User: The target is the flagellar hook-length control protein FliK from Chromatiaceae.

Target sequence: MKPNPQLARILAWALDGQSEPAAAVDSSISLSDERINGSLRGEGGFSKDERALLLRSPEARGRLRFLIEASRAEQLLRWKALAVDQSLSLRAAAGGAAEPVHLENKDFLLTLLPLDPRGQTWALHLKLAERLATTLRRSRLKVRDESGLVWLAGTPDDDGELSSAWTSEESPLKRLERQRLILEPD

Starting minibinder: RERFERFSRPQQELREKIAERALRQLVRAEDEAERRAFAKLLVMVLNGIPDPDFVERVAQEIERAMRR

Here is the predicted structure of the unmutated complex.
């Protein structure tokens, strides 16, 4: 396969993400609980000054972590009320190394899509069942295994879909031999 | 190796869907780390897409977004 020089430049840019200098800290900036909760609901990311505050203030980081944990607990109660099936099972008759692998339950379909014929690179695609697509579409979710590795995380789109790259060196097929996958609120 | 003919049409459609979705998220993302993560996903997926016009169009949109 011929390397695409344009894609190579894009990848180089994507991997070189540490070039912004640290901004001078403005001590008058603050983060309220309402601002943090709004960000967790997707009402905009933190500004450069707000990120700098998080870097310099253990108190701000502690409040952020507490509110993240509270938000996850509220979402888990919501998932329990909706009877969301959080366990994914391998679909029988999975294909070989060059074919997609599907894990599913009544509420979610996770597809492991090989991106090269040798199965060295993979993408993950999650699709919510129709009953949940509208209800959970603005809720951040994740798929993790029993070891704690996060396979995929994010907010589903309007169609209930979420995709991510597989980033571990170990093949997801090999990892599935000893790990079960769990969906949960992120 | 010439393996693109061995992927089914639904597999190719899923790859293109992932690319188009990730591009929209890259364009909308306000956080640079998030933009870079989507760009990485896009490159990985685009390397497997055989349609060179599709790949060029998406790559040009990524580069345009990189300059914002």

All structures and binding outcomes here are computed predictions, not measurements.

Are the binder mutations K40E and V45L together harmful or helpful to the complex?

Reply: Neither; they are predicted to be roughly neutral and are not kept. Binder K40 only grazes target L11 and A14, and E40 has no steady contact. L45 rests on target L115 as valine does, although the pose shifts.

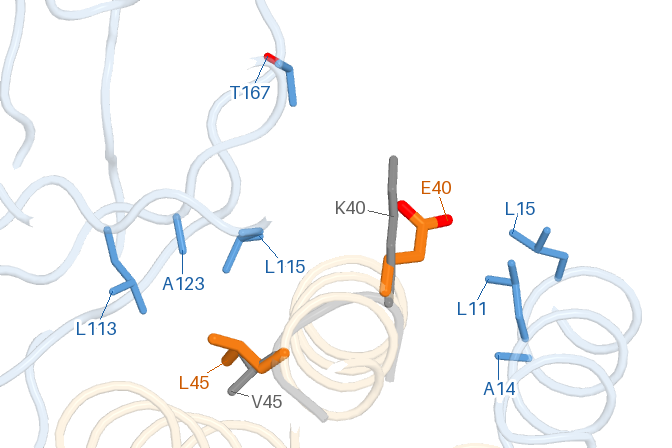
K40E and V45L near target L11, A14 and L115, with old side chains gray, new ones orange and target residues blue. Here and below, any dashes link polar atoms that lie close in one sampled model; the discussion ignores those that don't recur across predictions.

User: Is the variant with R21D and R35L a better binder than the starting design?

Reply: No, it is predicted to be poorer and is dropped. Binder R21 forms a salt bridge with target D157 and a hydrogen bond to the E161 backbone, while R35 just brushes target W13. The variant has no reliable pose. Aspartate may be repelled by that acidic patch, but the two mutations are not separated.

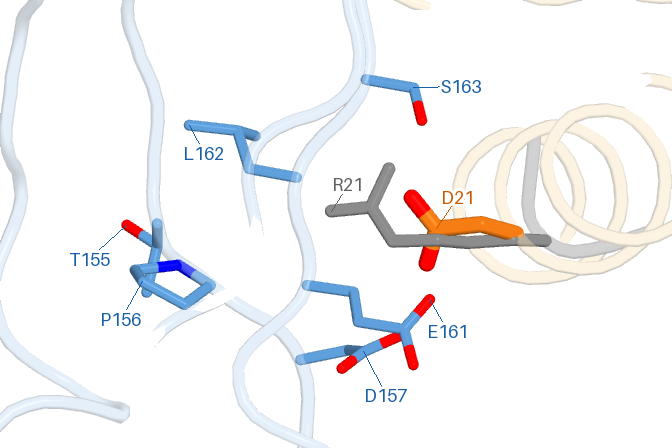
R21D laid onto the earlier pose, near target D157 and E161.

User: Do P10E and K40R push affinity up or down?

Reply: Up, in the prediction, making this the best design so far. In binder helix 2, P10 has no steady partner, whereas E10 hydrogen-bonds to target H102. R40, in helix 3, makes no steady contact here. The new bond may explain the gain, though neither mutation is tested alone.

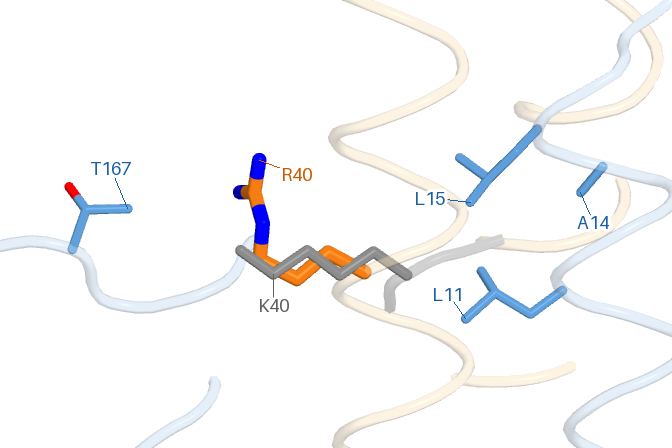
K40R near target L11, A14 and L15.

User: What is the net effect of adding V45L alone?

Reply: No net effect on binding is predicted, so V45 stays. Valine sits against target L115, while leucine only skims L113, L115 and A123. Binder L14 gains target P100, but binder Q11 and R15 each lose a contact. The extra carbon seems to offer little.

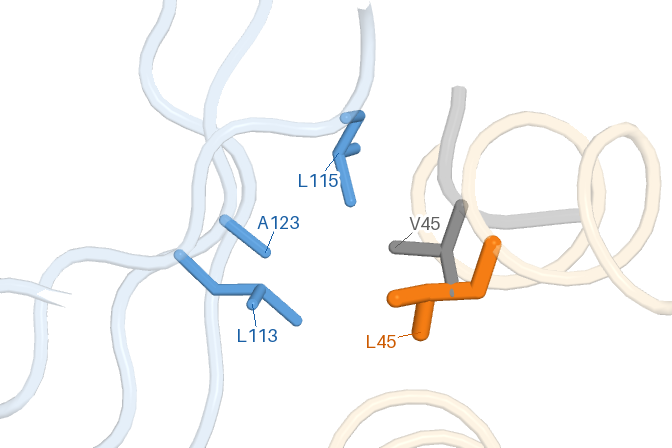
V45L near target L113, L115 and A123.

User: Does I62L harm or help the complex?

Reply: Neither, as modelled, so I62 stays. Both side chains reach from binder helix 4 to target I10, which apparently accepts either hydrophobic shape.

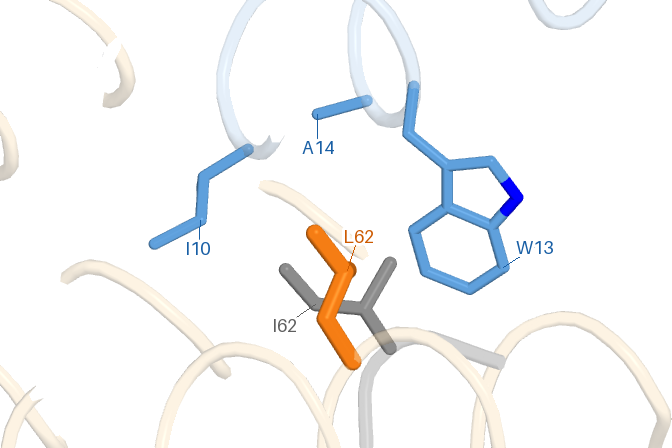
I62L near target I10, W13 and A14.

User: Does the V45A variant bind better than the best design so far?

Reply: No, it is predicted to bind less well and is discarded. Alanine hardly reaches target L115, which valine lies against. Since leucine is tolerated even with light contact, this helix 3 position may need a minimum of hydrophobic bulk.

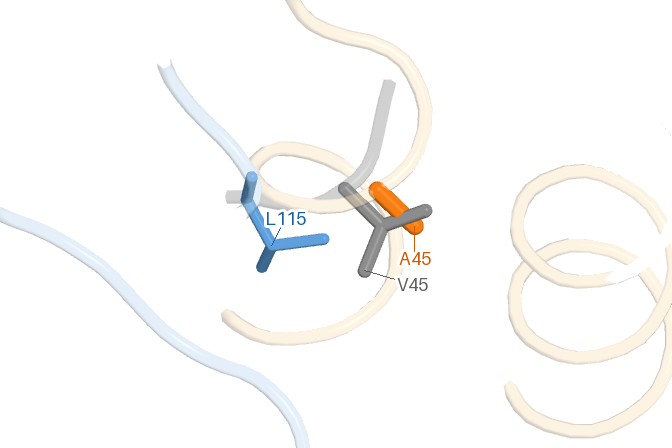
V45A beside target L115.

User: Which way do L14A and M66H move affinity?

Reply: Far down, by prediction, so neither is kept. Binder L14 nestles against target T111, L113 and H125, and binder M66 against target W13. The variant cannot be placed with confidence. Shrinking one hydrophobic side chain and making another more polar could weaken both patches, but their shares are unknown.

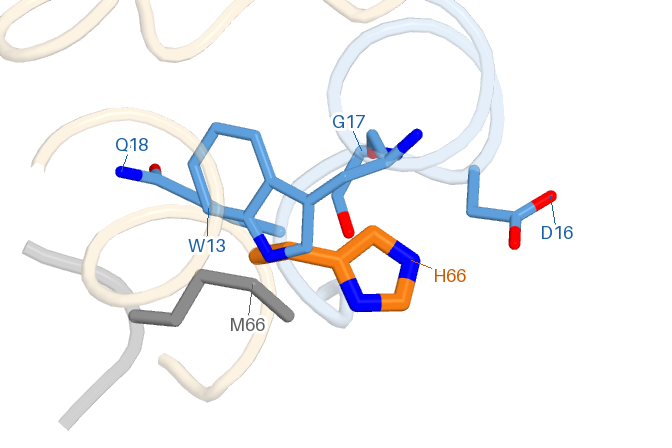
M66H laid onto the earlier pose, near target W13, D16, G17 and Q18.

User: What is the net effect of R3W with L41F?

Reply: A net gain in predicted binding, and both are carried forward. In binder helix 1, R3 has no steady contact, whereas W3 lies across target A98 and P114 through P117. In helix 3, L41 touches target S163, S164 and A165, and F41 trades S163 for A123.

The pose shifts, and binder R21 loses salt bridges to target D159 and E161. The broad aromatic rings plausibly bury enough surface to compensate, though neither can be credited alone.

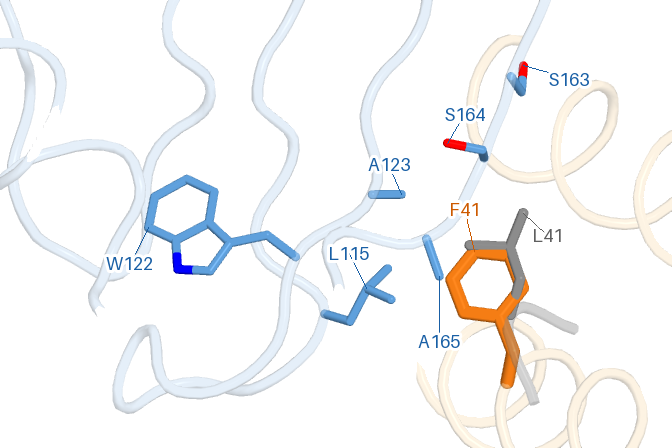
L41F near target A123, S163, S164 and A165.

User: Is R21K harmful or helpful?

Reply: Helpful, according to the prediction, and this becomes the best design so far. Binder R21 pairs with target D157, hydrogen-bonds to the T155 and E161 backbones and touches L162. K21 instead forms salt bridges with target D157, D159 and E161. Its compact charged tip seems to suit this acidic cluster in the current pose.

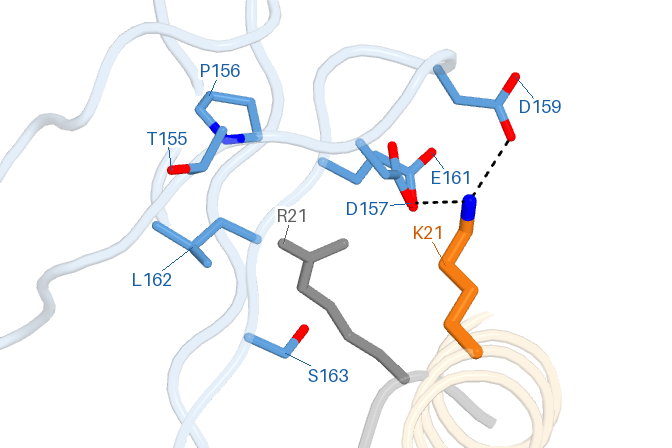
R21K near target D157, D159 and E161.

User: On this new background, does I62L make a better binder?

Reply: No, the two are predicted to be on par, and I62 remains. Leucine again preserves the contact with target I10, while binder V43 loses target L11 at no evident cost.

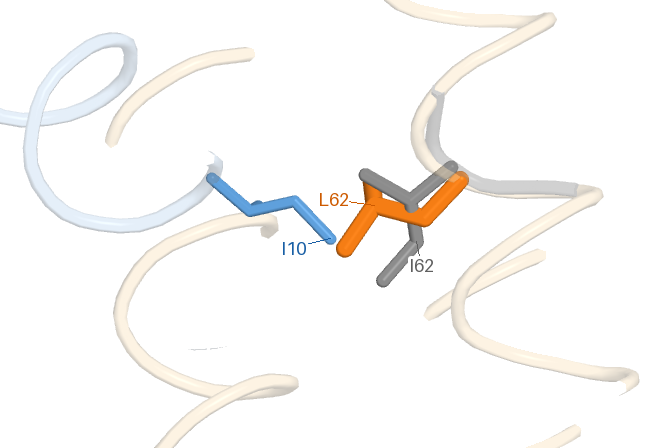
I62L beside target I10.

User: Do R15W and F41S raise or lower affinity?

Reply: They lower predicted affinity sharply and are dropped. Binder R15 leans on target L113 and hydrogen-bonds to the P114 backbone, while binder F41 covers target A123 and S163 through A165. No dependable pose emerges for the variant. Serine probably leaves that surface uncovered, and tryptophan may not reproduce arginine's bond; either could matter.

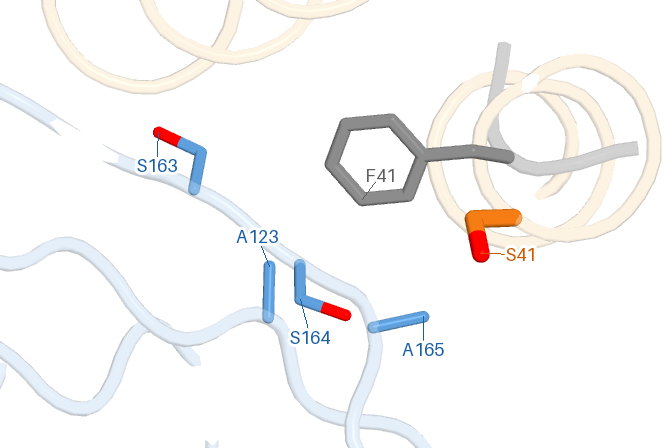
F41S near target A123, S163, S164 and A165.

User: What does M66V do to binding overall?

Reply: It has no net predicted effect, so it is not adopted. In binder helix 4, M66 touches target I10 and W13, while valine reaches only W13. The I10 contact appears dispensable from this position.

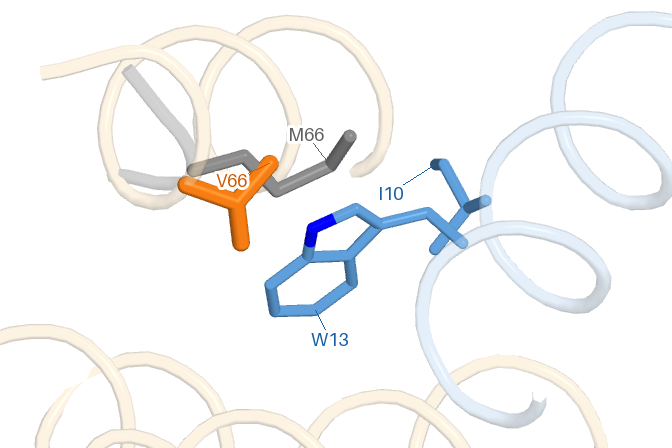
M66V near target I10 and W13.

User: Do R35D and R40Y harm or help the complex?

Reply: They are predicted to harm it, so both arginines stay. Binder position 35 only grazes target W13 either way. R40 by now hydrogen-bonds to the target A14 backbone and rests on A14 and L15. Tyrosine touches target L11 and L15 but lacks that bond. Its loss may contribute, as may the charge reversal at 35 or the contacts lost by binder F41 and M44.

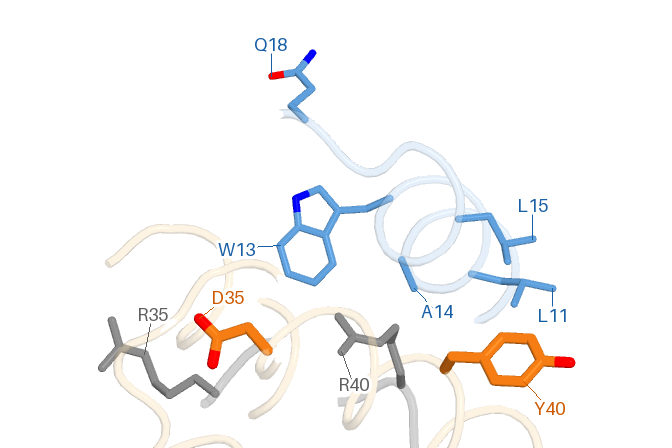
R35D and R40Y near target L11, W13, A14 and L15.

User: Is the variant with I18G and G48Y a better binder than the best design so far?

Reply: No, it is predicted to be far poorer and is set aside. Binder I18 presses on target H125, and G48 lightly meets target L115. The variant's placement is uncertain. Glycine removes a side chain and may loosen helix 2, while tyrosine may crowd the interface at helix 3.

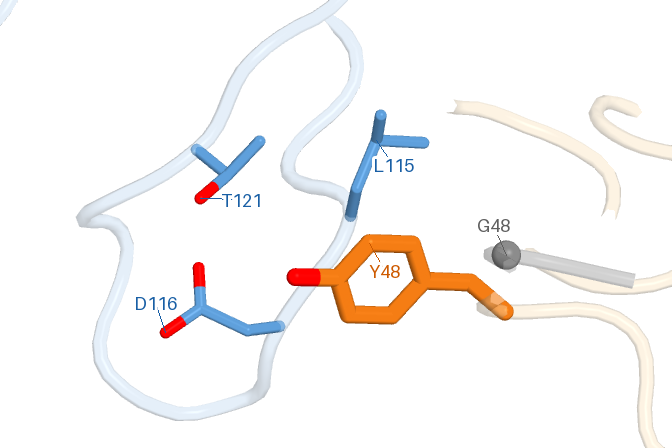
G48Y near target L115, D116 and T121.

User: Does affinity go up or down with Q11I and E56L?

Reply: Down, as computed, so neither is retained. Binder Q11 contacts target P100 and L113, whereas isoleucine keeps only P100. Binder position 56 scarcely meets target Q6 in either form. Glutamine's longer reach may matter, but an effect of removing E56's charge cannot be excluded.

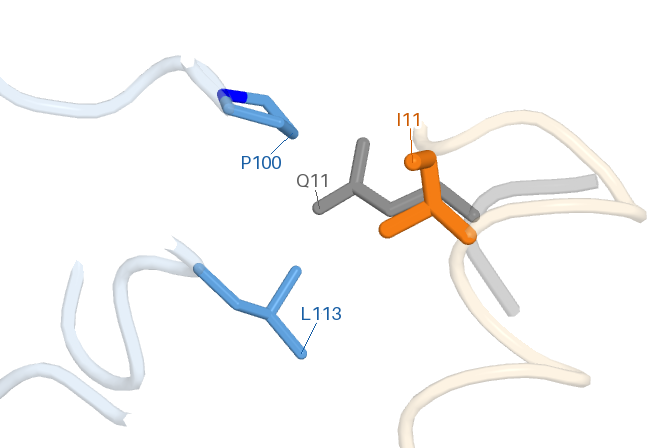
Q11I near target P100 and L113.

User: What is the net effect of F4K with M66V?

Reply: A net gain in predicted binding, and both are kept. Neither F4 nor K4 in binder helix 1 has a steady target contact. V66 again keeps target W13 and loses I10, and binder M44 loses target A165. Because M66V alone is neutral on this background, F4K or the combination appears responsible, but the contacts do not explain why.

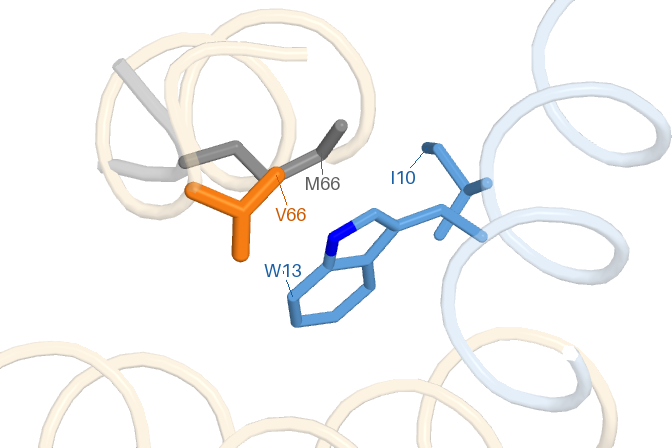
M66V near target I10 and W13.

User: Which design is best overall?

Reply: The one carrying R3W, F4K, P10E, R21K, K40R, L41F and M66V. It is predicted to bind far better than the start, with a confidently modelled interface.

Final sequence: REWKERFSREQQELREKIAEKALRQLVRAEDEAERRAFARFLVMVLNGIPDPDFVERVAQEIERAVRR

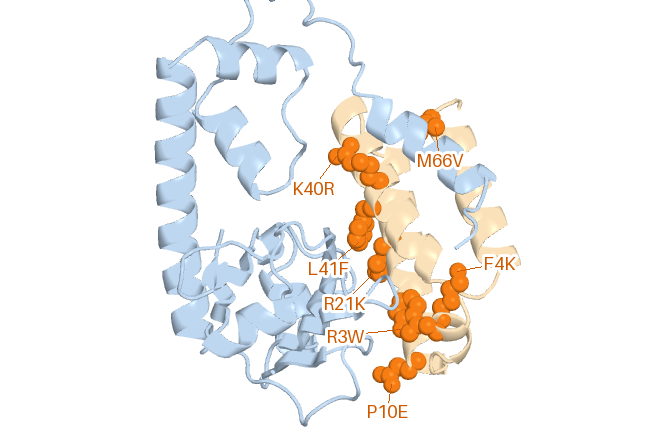
The final complex, with the target pale blue, the binder pale orange and side chains that differ from the start as orange spheres.

User: What does this target want from a binder?

Reply: The predictions favor broad hydrophobic coverage supported by well-placed charges. Aromatics at binder 3 and 41, favored as a pair, cover the target's P114 to P117 loop and the patch around A123 and A165. In helix 2, hydrophobic L14 and I18 meet the surface around target H125, the long polar Q11 and R15 reach target L113, and lysine at 21 engages target D157, D159 and E161.

Along the target helix from Q6 to L15, binder V43, I62 and V66 supply nonpolar contact, binder R40 bonds to the backbone, and binder E63 pairs with target R9. Leucine is tolerated at binder 45 and 62, as is methionine at 66.

The predictions disfavor alanine at binder 45. With less certainty, because the mutations come in pairs, they also argue against small side chains at 14, 18 or 41, an acid at 21, isoleucine at 11, and aromatics at 15, 40 or 48.